Side-chain substitutions in a nanobody against toxin CcdB

The target is toxin CcdB from Sphingomonas: MARFDVHLMPSGDLALDCQSDQLEYLASRFTVPLVPEDEIASRIAVLHPTFEVSGERLVMATHLSGAVPARVLGTAIASLKAHEYEIQRALDTLTGY

The starting nanobody, numbered sequentially along its chain, is: QVQLQESGGGLVQAGGSLRLSCTTSGFTFSDYNLSWFRQAPGEEREFVGAINRSVSATYYADSVKGRFTISRDNAKNTFYLQMNSLKTEDTAVYYCAAVRYSYFGGGVYYYWGQGTQVTVSS

This is the structural model for those sequences.
């Protein structure tokens, strides 16, 4: 389990793991949903970046971020580590920093 | 209106295989994730596996991992559950369920089929 891994959940939703690797010992992970572009009605470019995952364009729905139990995160299907600065900008935008 | 119908259940010997289908109507196929659940008599409904609406990634309960495979056929608006190496403990009514958002909203939006019986004899 590594920061910026993309996981499938039992609901079938995709979760982007945004939690620091130094906090891996916690029973929860801070995650952001990845959703199809047409599911974000009022997209804000810096807050809602788009990434390609397994050949599909998905939006980081940063305003819907939250904690999930670590045990419900399945095997990682991709990593967005290459986009870490864009992801961090989206998170900073959410928190006002 | 979202509608789901399971089919393909039946009686099969232990060690055998069976393929369940979940035919969908009343929604755009790519709008919903799909999950399979099962319920044995006197037990609560148990998660079996799920597939993401946009990518073909799948997730399975530990009890079926390596034996069951979820797939989809967009041309037929149909999801499949391929069940191999069946055990008597796999005996249950199997349900498909469609969900659009389950992540953070106050509710999980599930639409359920009527179920199909799978019986695995020893």
């Amino acid at each position: 389990m590594a920061r910026f891994d993309v996981h499938l959940m039992p609901s079938g939703d995709l979760a982007l793991d945004c939690q620091s690797d130094q906090l891996e010992y916690l029973a929860s992970r801070f995650t952001v949903p990845l959703v199809p572009e047409d599911e974000i009605a009022s997209r804000i470019a810096v807050l809602h970046p788009t990434f390609e995952v397994s050949g599909e364009r998905l939006v980081m729905a940063t305003h819907l971020s939250g904690a999930v139990p670590a045990r419900v995160l399945g095997t990682a299907i991709a990593s967005l580590k290459a986009h870490e600065y864009e992801i961090q900008r989206a998170l900073d935008t959410l928190t006002g920093y | 209106q979202v509608q789901l119908q399971e089919s393909g259940g039946g009686l099969v010997q232990a060690g055998g295989s069976l393929r369940l289908s979940c035919t969908t109507s009343g929604f755009t196929f790519s709008d919903y994730n799909l999950s399979w659940f099962r319920q044995a008599p006197g037990e609560e409904r148990e998660f079996v596996g799920a597939i993401n609406r946009s990518v073909s990634a799948t997730y399975y309960a530990d009890s079926v991992k390596g034996r069951f495979t979820i797939s989809r056929d967009n041309a037929k608006n149909t999801f499949y559950l391929q069940m191999n190496s069946l055990k008597t403990e796999d005996t249950a009514v199997y349900y498909c369920a469609a969900v659009r958002y389950s992540y953070f909203g106050g509710g999980v939006y599930y639409y359920w089929g009527q179920g199909t019986q799978v019986t695995v004899s020893s």

All structures and outcomes here are computed rather than measured, with each substitution judged by how its predicted interface scores.

What does Val55Trp do in the binder's CDR2, where valine rests against target Leu14, Ser54 and Glu56? Predicted affinity decreases, so the starting design remains the reference, the best design so far on which each mutant is built. The mutant has no reliable modelled pose, perhaps because tryptophan is too bulky here.

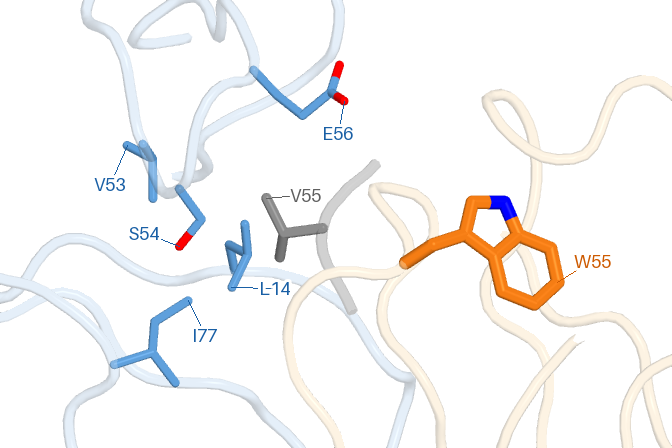
Val55Trp is overlaid on the reference pose, with the old side chain gray, the new one orange, and target residues including Leu14, Ser54 and Glu56 blue. Throughout, dashed lines are the polar contacts of just the one model drawn; only those that persist from model to model count as bonds in the text.

How does Thr58Ala fare, given that this CDR2 threonine only grazes target Leu8? It is superior by the score and becomes the reference. Alanine also grazes Leu8, while binder Arg100 gains a salt bridge to target Glu39 and binder Asn52 loses its packing against Leu8. A smaller side chain may let the binder settle differently.

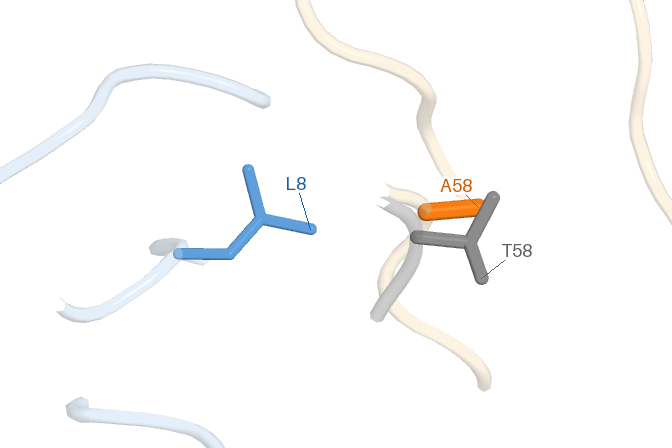
Thr58Ala is shown beside target Leu8.

In CDR3, Tyr103 lies against target Pro33 and Leu64. What follows when Tyr103Phe removes its hydroxyl? Predicted affinity is essentially unchanged, and the reference keeps tyrosine. Phenylalanine holds both contacts and adds target Val35. Binder Tyr59 gains a hydrogen bond to the backbone of target Val72, while binder Asn33 loses packing against target Ser11. The hydroxyl seems dispensable in this setting.

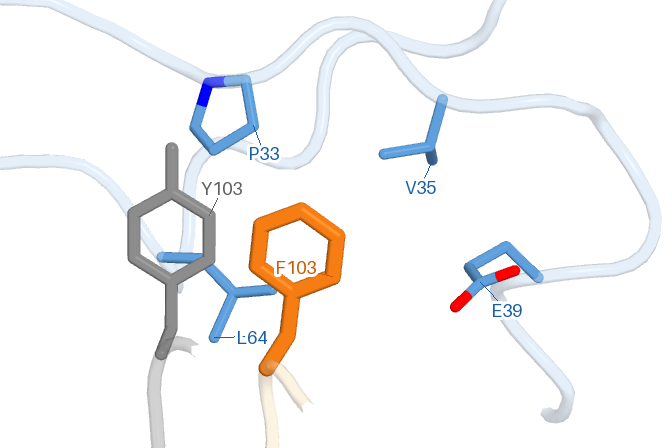
Tyr103Phe is shown with target Pro33, Val35, Glu39 and Leu64.

What happens when Ala58Ile enlarges the CDR2 alanine that brushes target Leu8? Predicted affinity decreases sharply, and alanine stays. No dependable pose emerges. Both isoleucine and threonine branch close to the backbone and both trail alanine, which suggests that this position has little room.

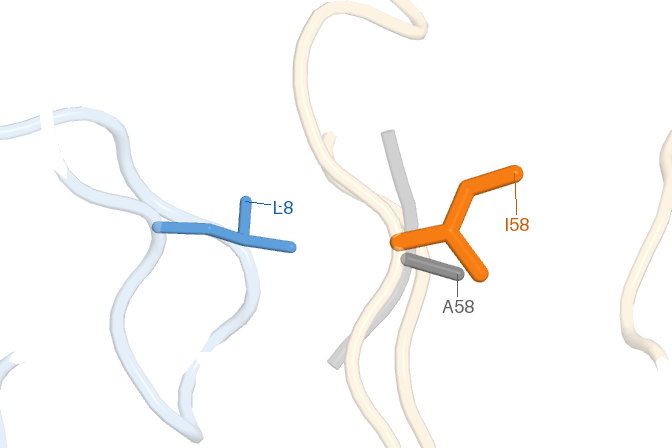
Ala58Ile is overlaid on the reference pose beside target Leu8.

Next door, binder Ala57 sits against target Leu8 and Ile77. How does Ala57Tyr compare? The mutant is inferior by the score and is set aside. Its placement on the target is uncertain, but a methyl group plausibly fits against these two aliphatic residues where a large ring cannot.

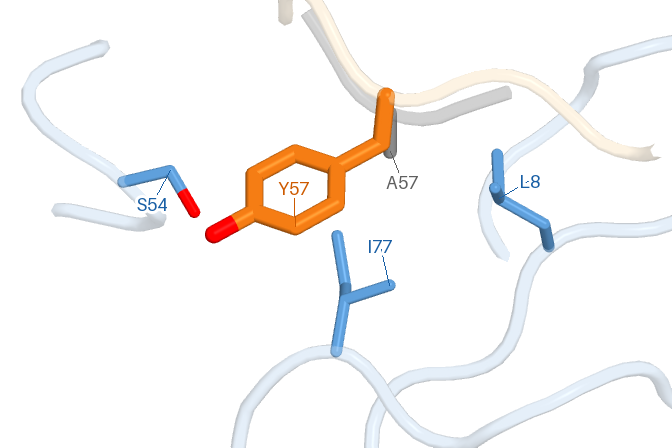
Ala57Tyr is shown with target Leu8, Ser54 and Ile77.

What is the effect of Ala50Leu, at a CDR2 residue in faint contact with target Leu8, Pro10, Ser11 and Gly12? The mutant is far inferior by the score, leaving the reference as it is. The complex cannot be modelled with confidence. Leucine may prevent this target loop from approaching the binder closely.

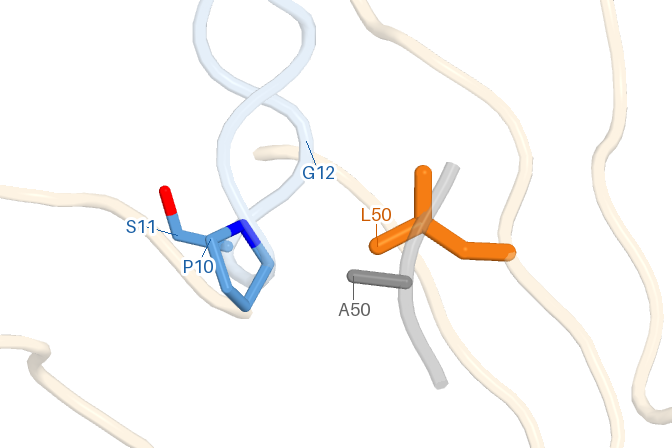
Ala50Leu is shown next to target Pro10, Ser11 and Gly12.

In CDR3, Arg100 forms a salt bridge with target Glu39, and Tyr101 just reaches target Asp13. What does Arg100Gly/Tyr101Trp do? Predicted affinity decreases greatly, and neither substitution is kept. There is no trustworthy pose to inspect. The lost charge, a more flexible backbone or the larger ring could each be responsible, and this mutant cannot separate them.

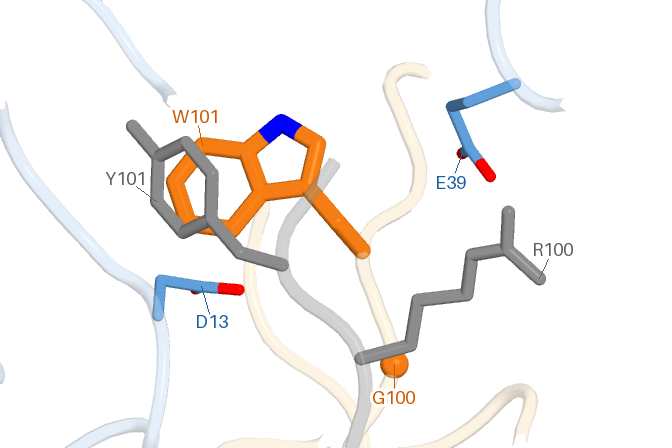
Arg100Gly/Tyr101Trp is overlaid on the reference pose with target Asp13 and Glu39.

How does Ser102Asn fare, at a CDR3 position with no consistent target contact? Predicted affinity increases, and the mutant becomes the reference. Asparagine finds no steady partner either. Elsewhere, binder Tyr59 gains a hydrogen bond to the backbone of target Val72, and binder Tyr103 loses its packing against target Leu64. These contacts do not clearly explain the gain.

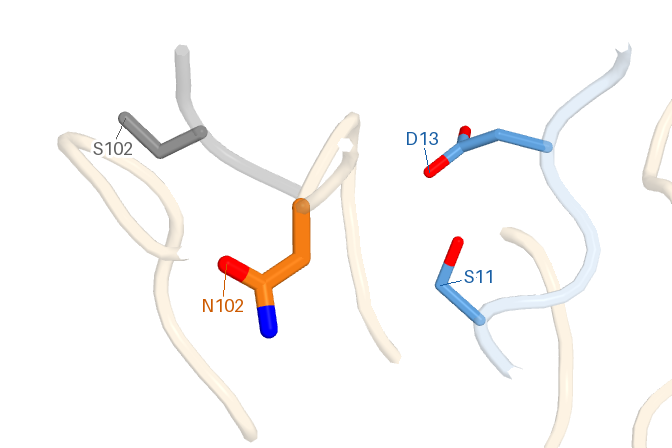
Ser102Asn is shown with target Ser11 and Asp13.

Tyr59 in CDR2 lies against target Leu8, Met9, Pro10 and Gly74, besides making that hydrogen bond to Val72. What comes of Tyr59Ala? It is far inferior by the score, so tyrosine stays. Alanine retains only Leu8, which binder Ala57 no longer packs against. Binder Asn33 and Ser35 gain hydrogen bonds to the target backbone at Gly12 and Pro10, respectively, and binder Tyr103 regains target Leu64. Apparently these cannot replace the tyrosine's broad contact.

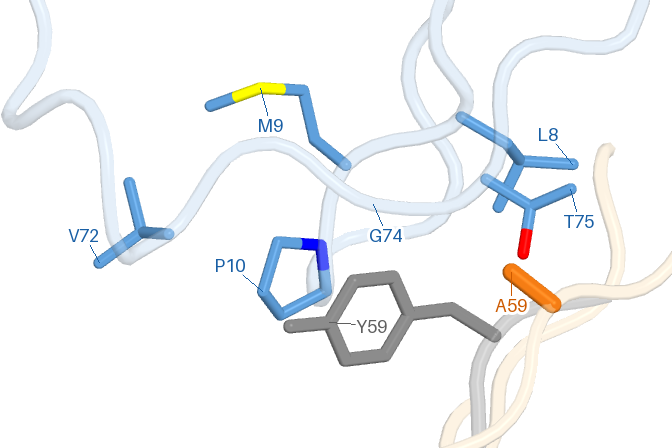
Tyr59Ala is shown among target Leu8, Met9, Pro10, Val72 and Gly74.

Binder Arg53 in CDR2 touches target Pro36 and pairs with Glu39, while binder Tyr101 skims target Asp13. How does Arg53Lys/Tyr101Phe compare? It is superior by the score, and both substitutions enter the reference. Lysine preserves arginine's contacts, and Phe101 nestles against target Asp13, Pro33, Val35 and Leu64. Binder Tyr59 adds packing against target Val72, the backbone of binder Asn102 hydrogen-bonds to target Ser11, and binder Arg100 loses its salt bridge. A ring without a hydroxyl may suit the largely nonpolar patch, although this pair alone cannot assign the credit.

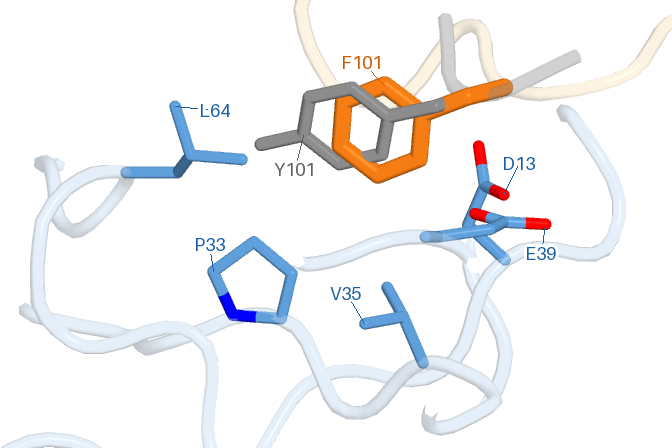
Tyr101Phe is shown with target Asp13, Pro33, Val35, Glu39 and Leu64.

Asp31 in CDR1 sits near the like-charged target Asp38. Binder Tyr103 now contacts target Met9, Asp13, Ala15 and Pro33, hydrogen-bonding to Thr31 and, through its backbone, to Asp13. What does Asp31Glu/Tyr103Asp do? Predicted affinity decreases steeply, and the pair is dropped. Glu31 hardly reaches target Glu39, and Asp103 has no stable contact. Binder Phe101 also loses target Asp13 and Pro33, and binder Ala57 loses target Leu8. Trading a well-packed ring for a negative charge near Asp13 is the likelier cause, though neither substitution is tested alone.

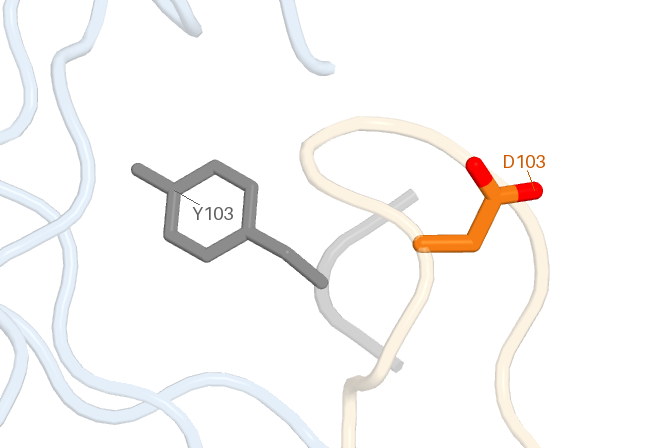
Tyr103Asp is shown with the earlier binder overlaid on the new pose and no target residue near enough to draw.

What about Tyr110Gln, at a CDR3 tyrosine that lightly touches target Ser11? Predicted affinity increases, making this mutant the reference. Glutamine has no persistent contact with the target, and no other contacts change, so the interface offers no clear explanation.

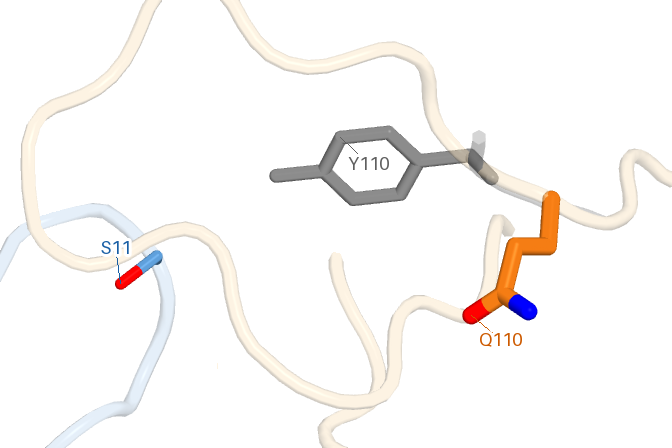
Tyr110Gln is shown with target Ser11.

Binder Lys53 rests against target Pro36 and forms a salt bridge with Glu39. What happens when Lys53Arg restores the original residue? The two are about level by the score, and lysine stays. Arginine keeps both interactions and adds packing against Glu39. Either positive side chain seems to serve, which points to Tyr101Phe as the source of the earlier pair's gain.

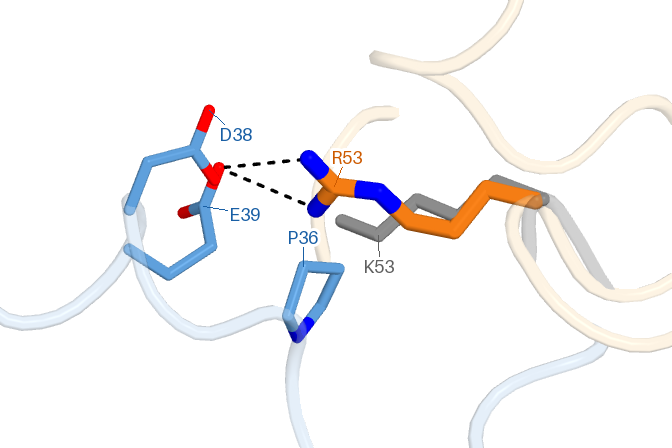
Lys53Arg is shown with target Pro36, Asp38 and Glu39.

Ser54 in CDR2 makes only glancing contact with target Pro36, Glu56 and Leu58. How does Ser54Phe fare? It is inferior by the score and is not carried forward. The ring packs against all three residues, so the contacts alone do not explain the result. Crowding the loop or shielding the charge of Glu56 from water may cost more than the packing returns.

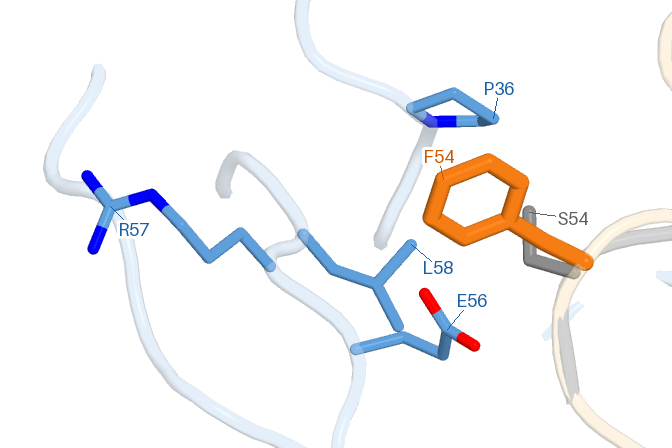
Ser54Phe is shown with target Pro36, Glu56, Arg57 and Leu58.

What does Phe104Ala do to the CDR3 ring that lies against target Gly66 and Val68? Predicted affinity decreases, and the reference keeps phenylalanine. Alanine makes no lasting contact, probably because it is too short to reach this nonpolar stretch of strand.

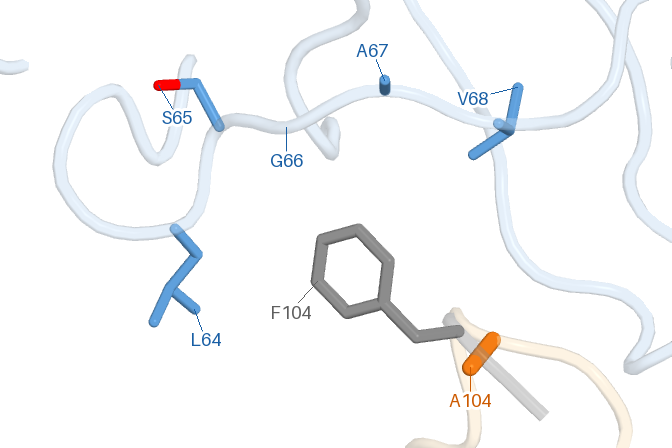
Phe104Ala is shown along target residues Leu64 through Val68.

Binder Phe101 contacts target Asp13, Pro33, Val35 and Leu64. What is the result of Phe101Asp? The mutant is far inferior by the score, and the reference stands. Aspartate holds none of those contacts. A carboxylate is probably a poor match for the nonpolar patch and may also be repelled by Asp13.

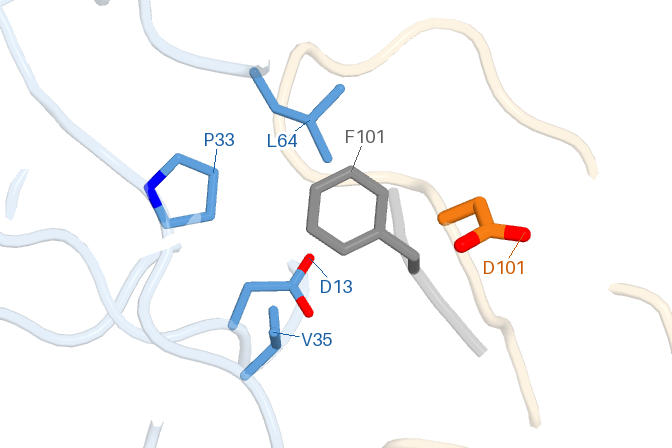
Phe101Asp is shown with target Asp13, Pro33, Val35 and Leu64.

The best design overall carries Arg53Lys/Thr58Ala/Tyr101Phe/Ser102Asn/Tyr110Gln. It is far superior to the start by the score, and its interface is predicted with confidence. Its sequence is: QVQLQESGGGLVQAGGSLRLSCTTSGFTFSDYNLSWFRQAPGEEREFVGAINKSVSAAYYADSVKGRFTISRDNAKNTFYLQMNSLKTEDTAVYYCAAVRFNYFGGGVYQYWGQGTQVTVSS

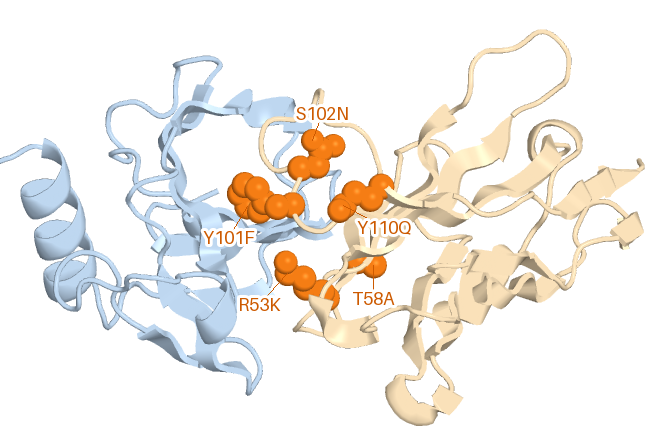
The whole final complex is shown with the target pale blue, the binder pale orange, and the side chains that differ from the start as orange spheres.

Against this target, the predictions favor an interface carried by aromatic rings. Binder Tyr59 covers target Leu8 through Pro10, binder Phe101 meets target Pro33, Val35 and Leu64, and binder Phe104 reaches target Gly66 and Val68. Binder position 103 also appears to want a ring, with tyrosine and phenylalanine about equal where compared. Lysine or arginine at binder position 53 complements target Glu39. Binder Asn33, Asn52 and the backbone of Asn102 add hydrogen bonds along target Ser11 through Asp13, although the first two are never varied.

Around these contacts, the predictions favor small CDR2 side chains: alanine at 50, 57 and 58, serine at 54 and valine at 55. They also prefer Asn102 and Gln110 in the binder, for reasons the contacts leave open. They disfavor adding bulk at those small CDR2 positions, trimming the rings at 59 or 104, and placing a negative charge at 101 or, probably, at 103.